Designing a minibinder against a Thalassospira DUF4269 protein

The site on this DUF4269 domain-containing protein from Thalassospira posed a mixed chemical problem. Leucines, prolines and other nonpolar residues lay among charged side chains and exposed loop backbone, so a binder had to cover greasy surface without stranding polar groups away from water.

The target sequence was: MLGRHQVLESLAAYDPEVVGTLPLAIGTPESDIDILCRVSDLAAFDAFADERFGGFDGYSRHLRNATRHVAEALVVCFDCEGLPIEIFATNGPTRTQYGFIHMLVEARILSVMGDAFANDVRALKQSGLKTEPVFAKLLGLAGDPYIALAELAELSPSELCERLDVPRN

The 65-residue starting binder was: MSRRSRRLFLFGGKPASPARERAAEAIIRSLERQLAATTDPDDRKALQISVRQWREILAEMRAAR

Predicted structure:
């Protein structure tokens, strides 16, 4: 019988990765534990999630249609012992998904910008803004924040530092 | 303001619980898997910062029990 502490173990077949603000230590008290999964058969995963997680408080799921940039995905949400969980399941290796790409570039930005910037991120997140819009606002990025950050992820370390006007470490 | 204050804030300002310790352990394992799959030295440095932060958070949770 799956216990509440075994959520990640139950996802082992789906290439799970914990992403988002908590791994980067820039979360808020309301932050979810975000988990990306690689799933080629969303209907099968929907049935799996319903069986394994359907008994948790707040259980819900919804299908997100594919966009130009993100494949069709199933989003599963529930509460586990007071910790909100969000599972984002879609086709393709988890390390190629936007959620992972965003976390990686955000980690790079936090690494080069330092603690003062991280504190600014935390402060704006408390006002209710989502993470990628916060980064875009603080960095002065134009356009869709999610696309703009993904584009920054393509820069080399030297290019990123030049773009952010900071010395390379 | 100390890093301890900011870290306790991440879980609603509450001290350790078994659920929060398990979440911290899961985050560390996931970051370590990501680090093991990463070869770029600067990306490794950024991920190593995150791993160190979470190991400190976990240690503080355990000490507070």
């Amino acid at each position: 019988m799956l216990g509440r502490h075994q959520v990640l173990e139950s996802l082992a077949a789906y290439d799970p990765e914990v992403v988002g603000t908590l791994p980067l230590a820039i979360g808020t008290p309301e932050s979810d534990i975000d988990i990306l999964c690689r799933v080629s058969d969303l209907a099968a995963f929907d049935a799996f999630a319903d069986e394994r997680f359907g008994g948790f408080d707040g259980y819900s799921r919804h299908l997100r249609n594919a966009t130009r940039h993100v494949a069709e995905a199933l989003v599963v949400c529930f509460d586990c012992e007071g910790l909100p969980i969000e599972i984002f399941a879609t086709n393709g290796p988890t390390r190629t998904q936007y959620g992972f790409i965003h976390m990686l570039v955000e980690a790079r930005i936090l690494s080069v910008m330092g603690d003062a910037f991280a504190n600014d991120v935390r402060a704006l997140k408390q006002s209710g803004l989502k993470t990628e819009p916060v980064f875009a606002k603080l960095l002065g990025l134009a356009g869709d924040p999610y696309i703009a950050l993904a584009e920054l992820a393509e820069l080399s370390p030297s290019e990123l530092c030049e773009r952010l006007d900071v010395p390379r470490n | 303001m100390s890093r301890r204050s900011r870290r306790l804030f991440l879980f609603g300002g509450k001290p350790a619980s078994p659920a929060r310790e398990r979440a911290a352990e899961a985050i560390i394992r996931s970051l370590e898997r990501q680090l093991a799959a990463t070869t770029d030295p600067d990306d490794r440095k950024a991920l190593q910062i995150s791993v160190r932060q979470w190991r400190e958070i976990l240690a503080e949770m355990r000490a507070a029990r």

Every structure and effect here was computed, and none was measured. Each mutant was made from, and compared with, the best design so far, called the working design.

The first substitution was Gln53→Ala in binder helix 3, where the glutamine only grazed target Leu24 and Ala25. Predicted binding was about on par with the working design. Alanine still brushed Ala25, suggesting that the longer side chain contributed little in this setting. Gln53 stayed.

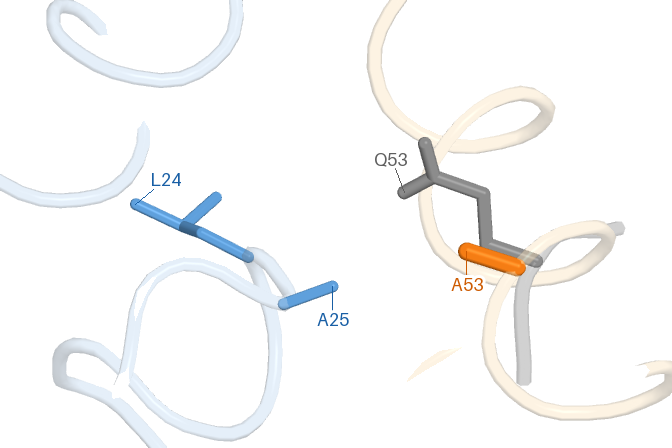
Gln53→Ala near target Leu24 and Ala25, with the old side chain gray, the new one orange and target residues blue. Dashes in these pictures mark polar contacts in a single prediction; only those that persist from model to model count as bonds in the text.

Asp43→Trp replaced a helix 3 residue that lay against target Leu104 and formed a salt bridge with Arg108. According to the prediction, this mutant bound worse. It could not be placed reliably on the target, so no contacts explain the loss, though the large indole may have been hard to accommodate.

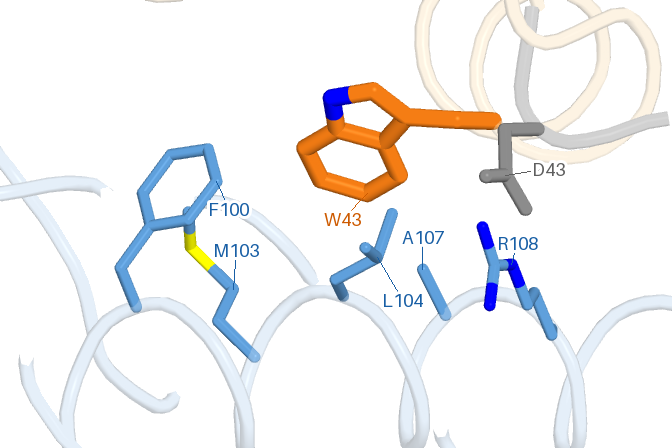
Asp43→Trp with target Phe100, Met103, Leu104, Ala107 and Arg108.

Ala26→Met lengthened a helix 2 side chain that just reached target Leu8. With it, the binder was expected to bind far more avidly, and this became the working design. Methionine nestled against target Leu2, Leu8 and Ile33, while binder Leu10 lost its contact with target Ala25. The flexible, nonpolar chain probably covered a hydrophobic patch that a methyl group was too short to bury.

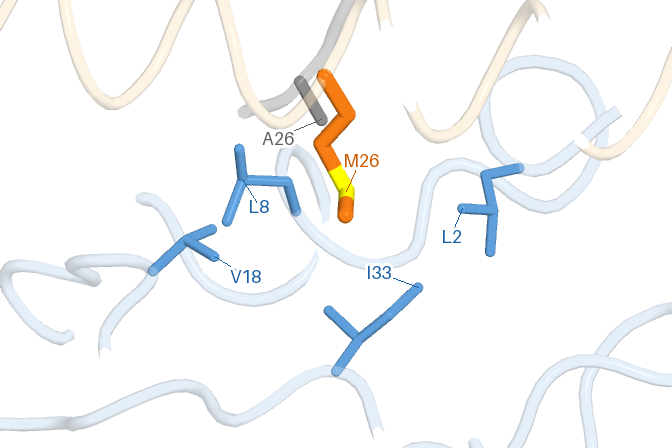
Ala26→Met with target Leu2, Leu8, Val18 and Ile33.

One turn earlier on that helix, Ala23→Tyr replaced a residue in light contact with target Leu2, Ile33 and Leu83. The modeled complex suggested much looser binding, and no dependable pose emerged. The helix may pass too close to the target here to admit a ring.

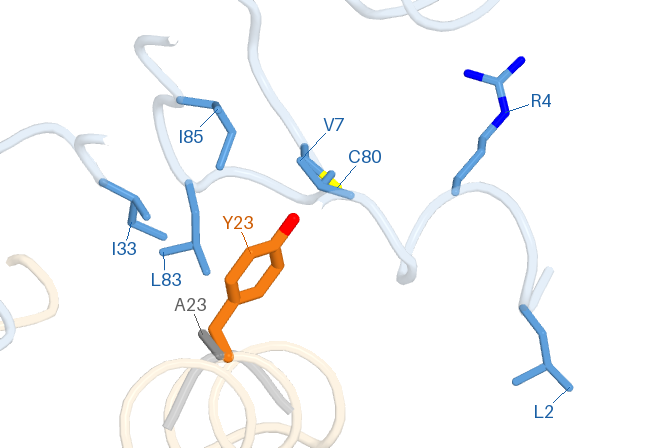
Ala23→Tyr with target residues including Leu2, Ile33 and Leu83.

The next mutant combined Ala37→Gly in helix 2 with Trp54→Gln in helix 3. The alanine had skimmed target Arg95, while the tryptophan had rested on target Leu22 and Pro23 and hydrogen-bonded to their backbone. Binding was predicted to be tighter, and both substitutions were carried forward. Gln54 kept the bond to Leu22, Gly37 stayed near Arg95, and binder Arg33 gained a backbone hydrogen bond to that arginine. Glycine may have let the helix end settle differently, and an amide can donate a hydrogen bond as an indole does, but neither substitution could be credited alone.

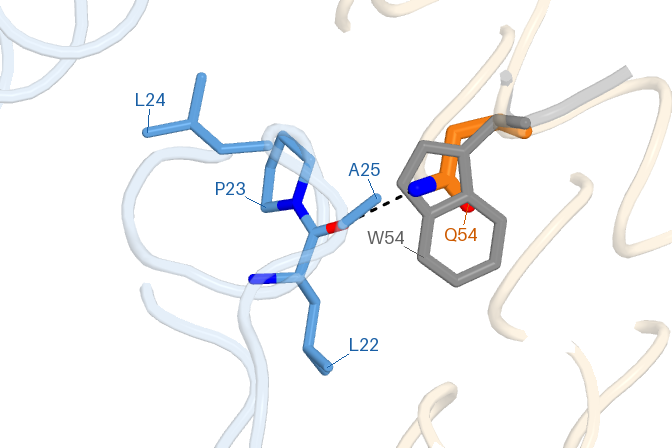
Trp54→Gln with target Leu22, Pro23, Leu24 and Ala25.

Thr38→Tyr altered the loop after helix 2, where threonine hydrogen-bonded to target Arg95. The prediction had it binding worse than the working design. The ring lay on target Phe100 and Leu104 instead, and binder Gln34 traded packing on target Glu17 for Arg95. The added nonpolar contact apparently did not repay the disturbance to these polar neighbors.

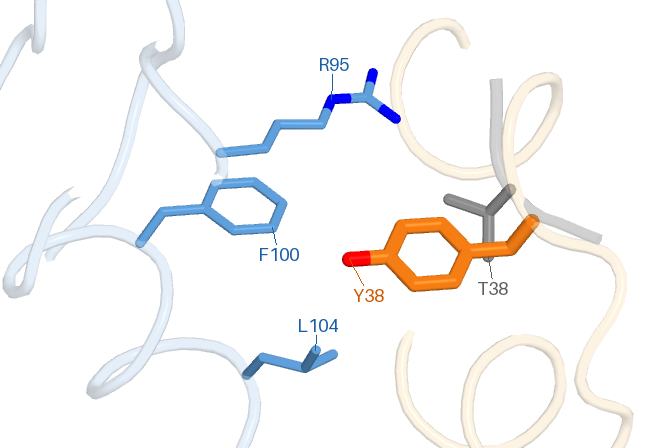
Thr38→Tyr with target Arg95, Phe100 and Leu104.

Asp43→Phe again removed the aspartate that met target Leu104 and Arg108. This binder was expected to hold on about as before, so Asp43 remained. In a shifted pose, the ring touched target Pro23, Phe100, Met103, Leu104 and Ala107, while binder Met26 came away from target Leu8 and Ile33. The salt bridge thus seemed replaceable, with new packing perhaps offsetting the losses in a way the bulkier tryptophan had not managed.

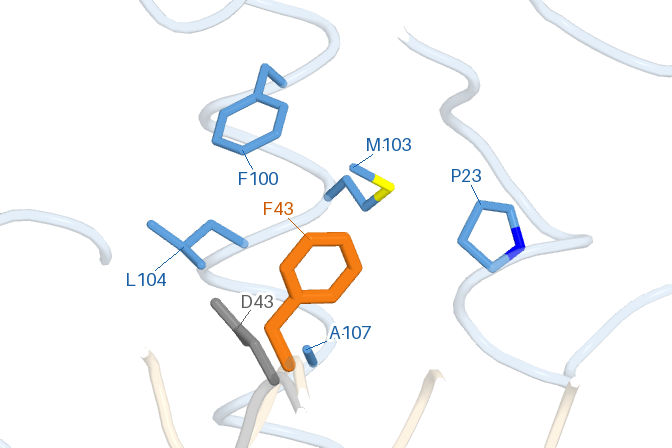
Asp43→Phe, with the old binder laid onto the new pose, beside target Pro23, Phe100, Met103, Leu104 and Ala107.

Ala19→Arg put a positive charge on helix 2 where alanine sat against target Glu81. Modeling pointed to a large loss of affinity. Arginine lay along Glu81 and hydrogen-bonded to its backbone but formed no salt bridge, and binder Met26 and Gln53 lost their packing on target Ile33 and Ala25, respectively. Fitting the long side chain probably disturbed the binder's seating.

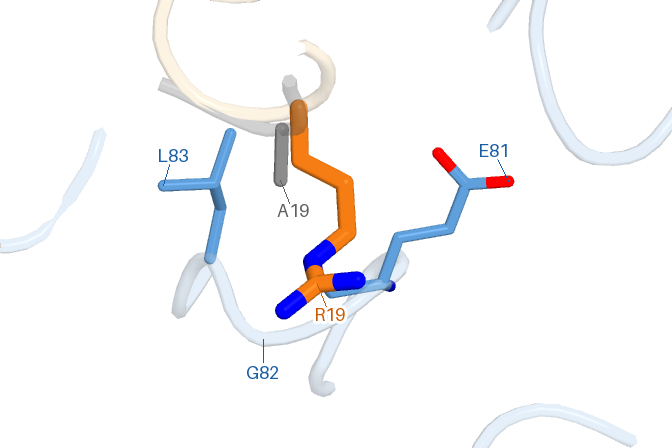
Ala19→Arg with target Glu81, Gly82 and Leu83.

Lys45→Ser shortened a helix 3 residue that only brushed target Asn169. Computed binding was essentially level, and the lysine stayed. Serine made no lasting contact, as might be expected at the rim of an interface. Binder Arg33 picked up a hydrogen bond to the backbone of target Pro16 and a salt bridge with Glu17, with no evident net benefit.

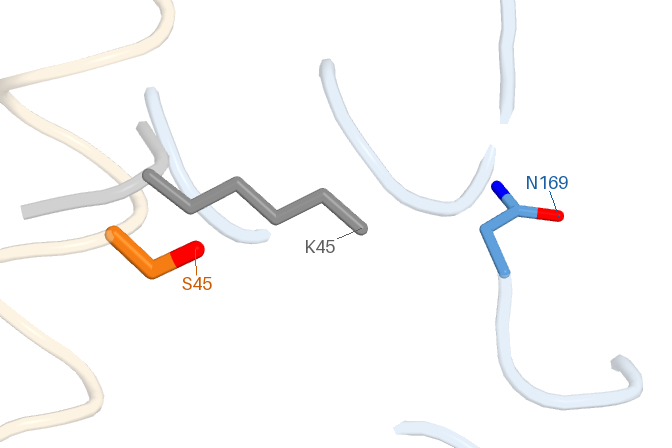
Lys45→Ser with target Asn169.

Ala23→Gln returned to the helix 2 alanine near target Leu2, Ile33 and Leu83. By the prediction, it bound worse. Glutamine did pack against Ile33 and Leu83, and binder Arg33 gained salt bridges with target Asp15 and Glu17, so the contacts alone did not explain the decline. Taken with the tyrosine result, it suggested a cramped, nonpolar spot unsuited to larger side chains with polar tips.

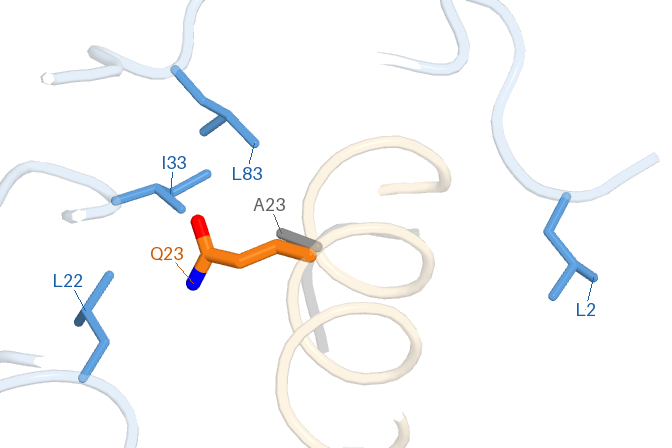
Ala23→Gln with target Leu2, Leu22, Ile33 and Leu83.

Ala19→Thr made a modest enlargement of the helix 2 residue resting on target Glu81. The mutant was expected to bind less avidly. Threonine made only glancing contact with target Met1, Glu81 and Leu83, and binder Gln53 again slipped off target Ala25. As with arginine, extra bulk seemed unwelcome, and a beta-branched residue also suits a helix less well than alanine.

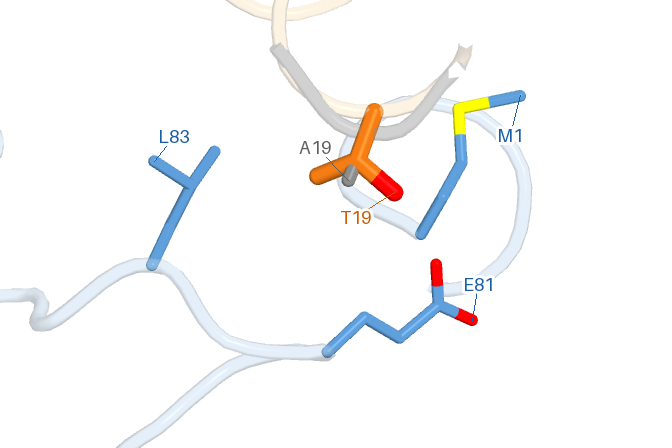
Ala19→Thr with target Met1, Glu81 and Leu83.

Ser50→Phe replaced a small polar residue in helix 3 that scarcely reached target Pro23 and Leu24. The modeled complex indicated tighter binding, and Phe50 joined the working design. Its ring packed against target Leu24, Ala107 and Leu110, taking over the Ala107 contact from binder Ala46. It likely buried nonpolar surface that serine had left uncovered.

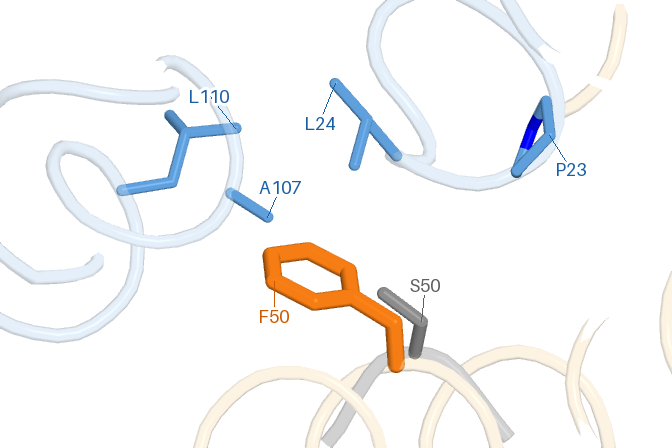
Ser50→Phe with target Pro23, Leu24, Ala107 and Leu110.

Gln53→Ala was then made in this newer background, where the helix 3 glutamine lay against target Ala25. Predicted binding came out looser. Alanine held no steady contact, and binder Phe11 lost its packing on target Leu83. The same substitution had been neutral earlier, presumably because the glutamine then had less contact to lose.

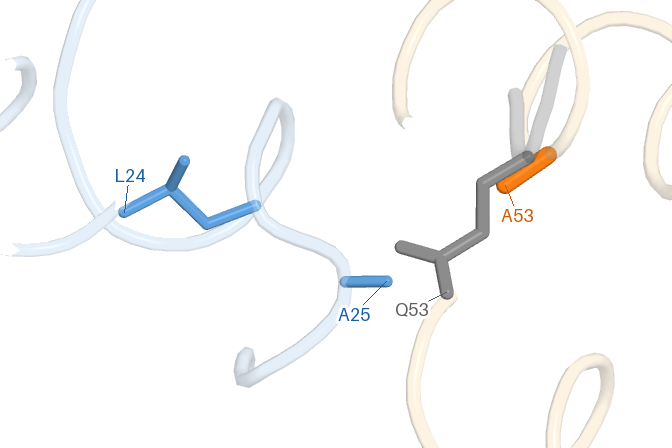
Gln53→Ala with target Leu24 and Ala25.

Phe11→Ile changed the loop before helix 2, where the ring contacted target Leu22, Ile33 and Leu83. According to the prediction, the mutant bound worse. Isoleucine merely grazed Leu22, and neighboring binder Leu10 lost its hold on that residue. The shorter, branched chain probably could not span the patch.

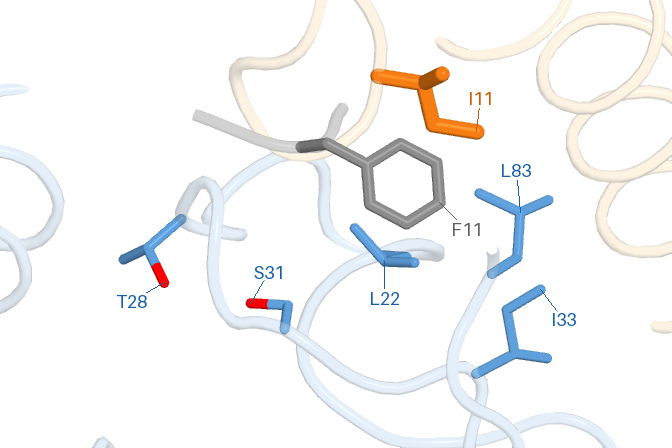
Phe11→Ile with target Leu22, Thr28, Ser31, Ile33 and Leu83.

Phe11→Leu exchanged the same ring, with the same contacts, for a side chain that branches farther from the backbone. It too was expected to bind less avidly. Leucine found no stable partner, and binder Leu10 again left target Leu22. Together, the two mutants suggested that the position needed the ring's reach and flat shape as well as its hydrophobicity.

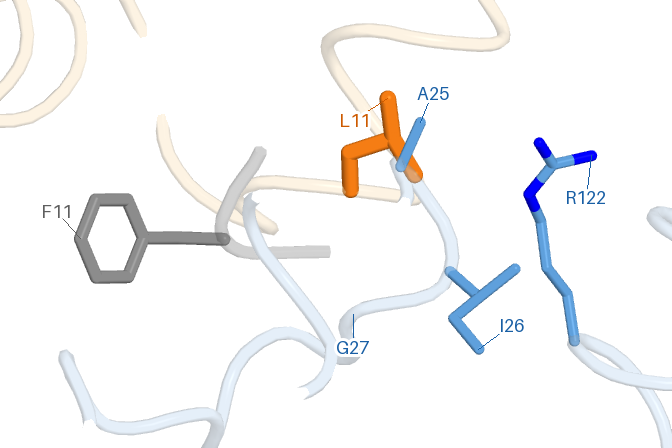
Phe11→Leu, with the old binder laid onto the new pose, beside target Ala25, Ile26, Gly27 and Arg122.

Ser30→Trp and Phe50→Met came together. In helix 2, the serine had touched target Val18 and hydrogen-bonded to its backbone, while the phenylalanine had covered target Leu24, Ala107 and Leu110. The model suggested that the pair greatly loosened binding. The pose shifted, with Trp30 spreading over target Leu8, Pro16, Glu17 and Val18 without the hydrogen bond, and Met50 lying on Pro23 and Leu24. Either the lost polar anchor or the lost aromatic packing could have been responsible.

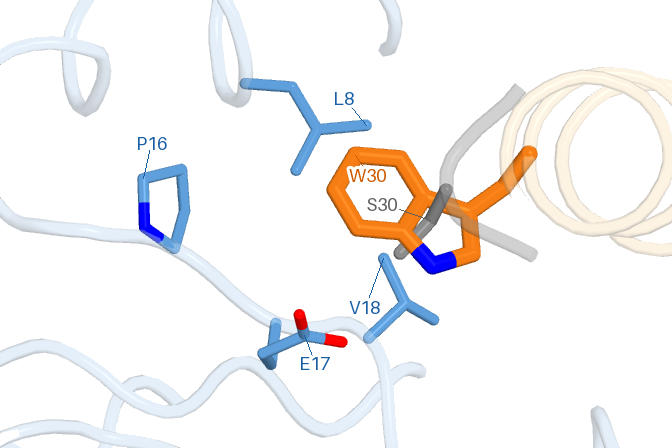
Ser30→Trp with target Leu8, Pro16, Glu17 and Val18.

Lys14→Tyr was paired with Phe50→Tyr. The loop lysine had lain against target Pro29 and hydrogen-bonded to its backbone, and Phe50 had occupied its nonpolar patch. Computed binding was far looser. In a shifted pose, Tyr14 touched target Leu22, Pro29 and Ser31 and bonded to the Ser31 backbone, but binder Leu10 and Phe11 both lost target Leu22. Tyr50 kept target Leu24 and Ala107 but not Leu110. A displaced loop and a hydroxyl in greasy surroundings were both plausible causes, and this mutant could not separate them.

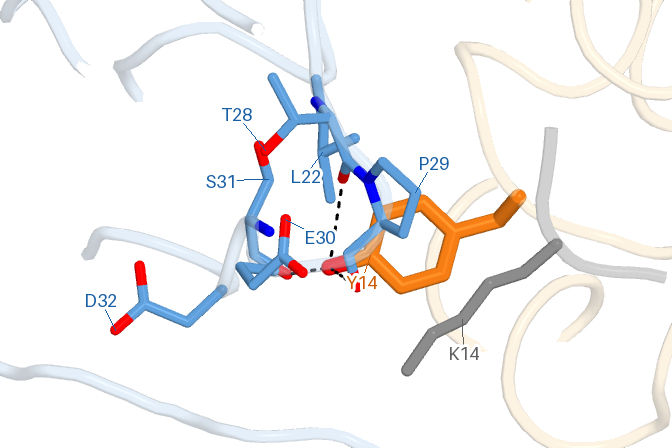
Lys14→Tyr with target residues including Leu22, Pro29 and Ser31.

The best design overall carried Ala26→Met, Ala37→Gly, Ser50→Phe and Trp54→Gln. It had a confidently modeled interface and was predicted to bind far better than the starting binder.

Its sequence was: MSRRSRRLFLFGGKPASPARERAAEMIIRSLERQLAGTTDPDDRKALQIFVRQQREILAEMRAAR

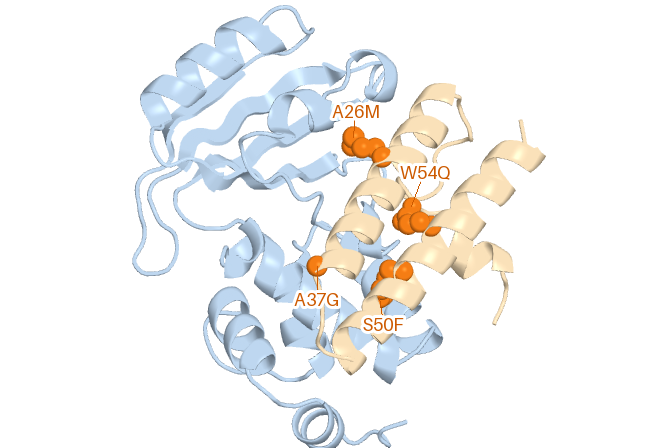
The final complex, with the target pale blue, the binder pale orange and side chains that differ from the start as orange spheres.

For this target, the predictions favored nonpolar side chains with enough reach at three binder positions: methionine at 26 against target Leu8 and Ile33, phenylalanine at 50 against Leu24, Ala107 and Leu110, and phenylalanine at 11 against Leu22, Ile33 and Leu83. Around these, the best model had binder Lys14, Ser30, Gln34 and Gln54 hydrogen-bonding to target backbone, and binder Arg22, Asp42 and Asp43 pairing with target Glu81, Arg168 and Arg108, respectively, though most of these were never varied alone. Gly37 and Gln54 were favored as a pair, and Thr38 and, in the later background, Gln53 were worth keeping.

The predictions went against enlarging the alanines at 19 and 23, putting tryptophan at 43, or trading the ring at 11 for a branched aliphatic chain. Added bulk seemed to pay where it reached uncovered nonpolar surface and left the rest of the binder seated.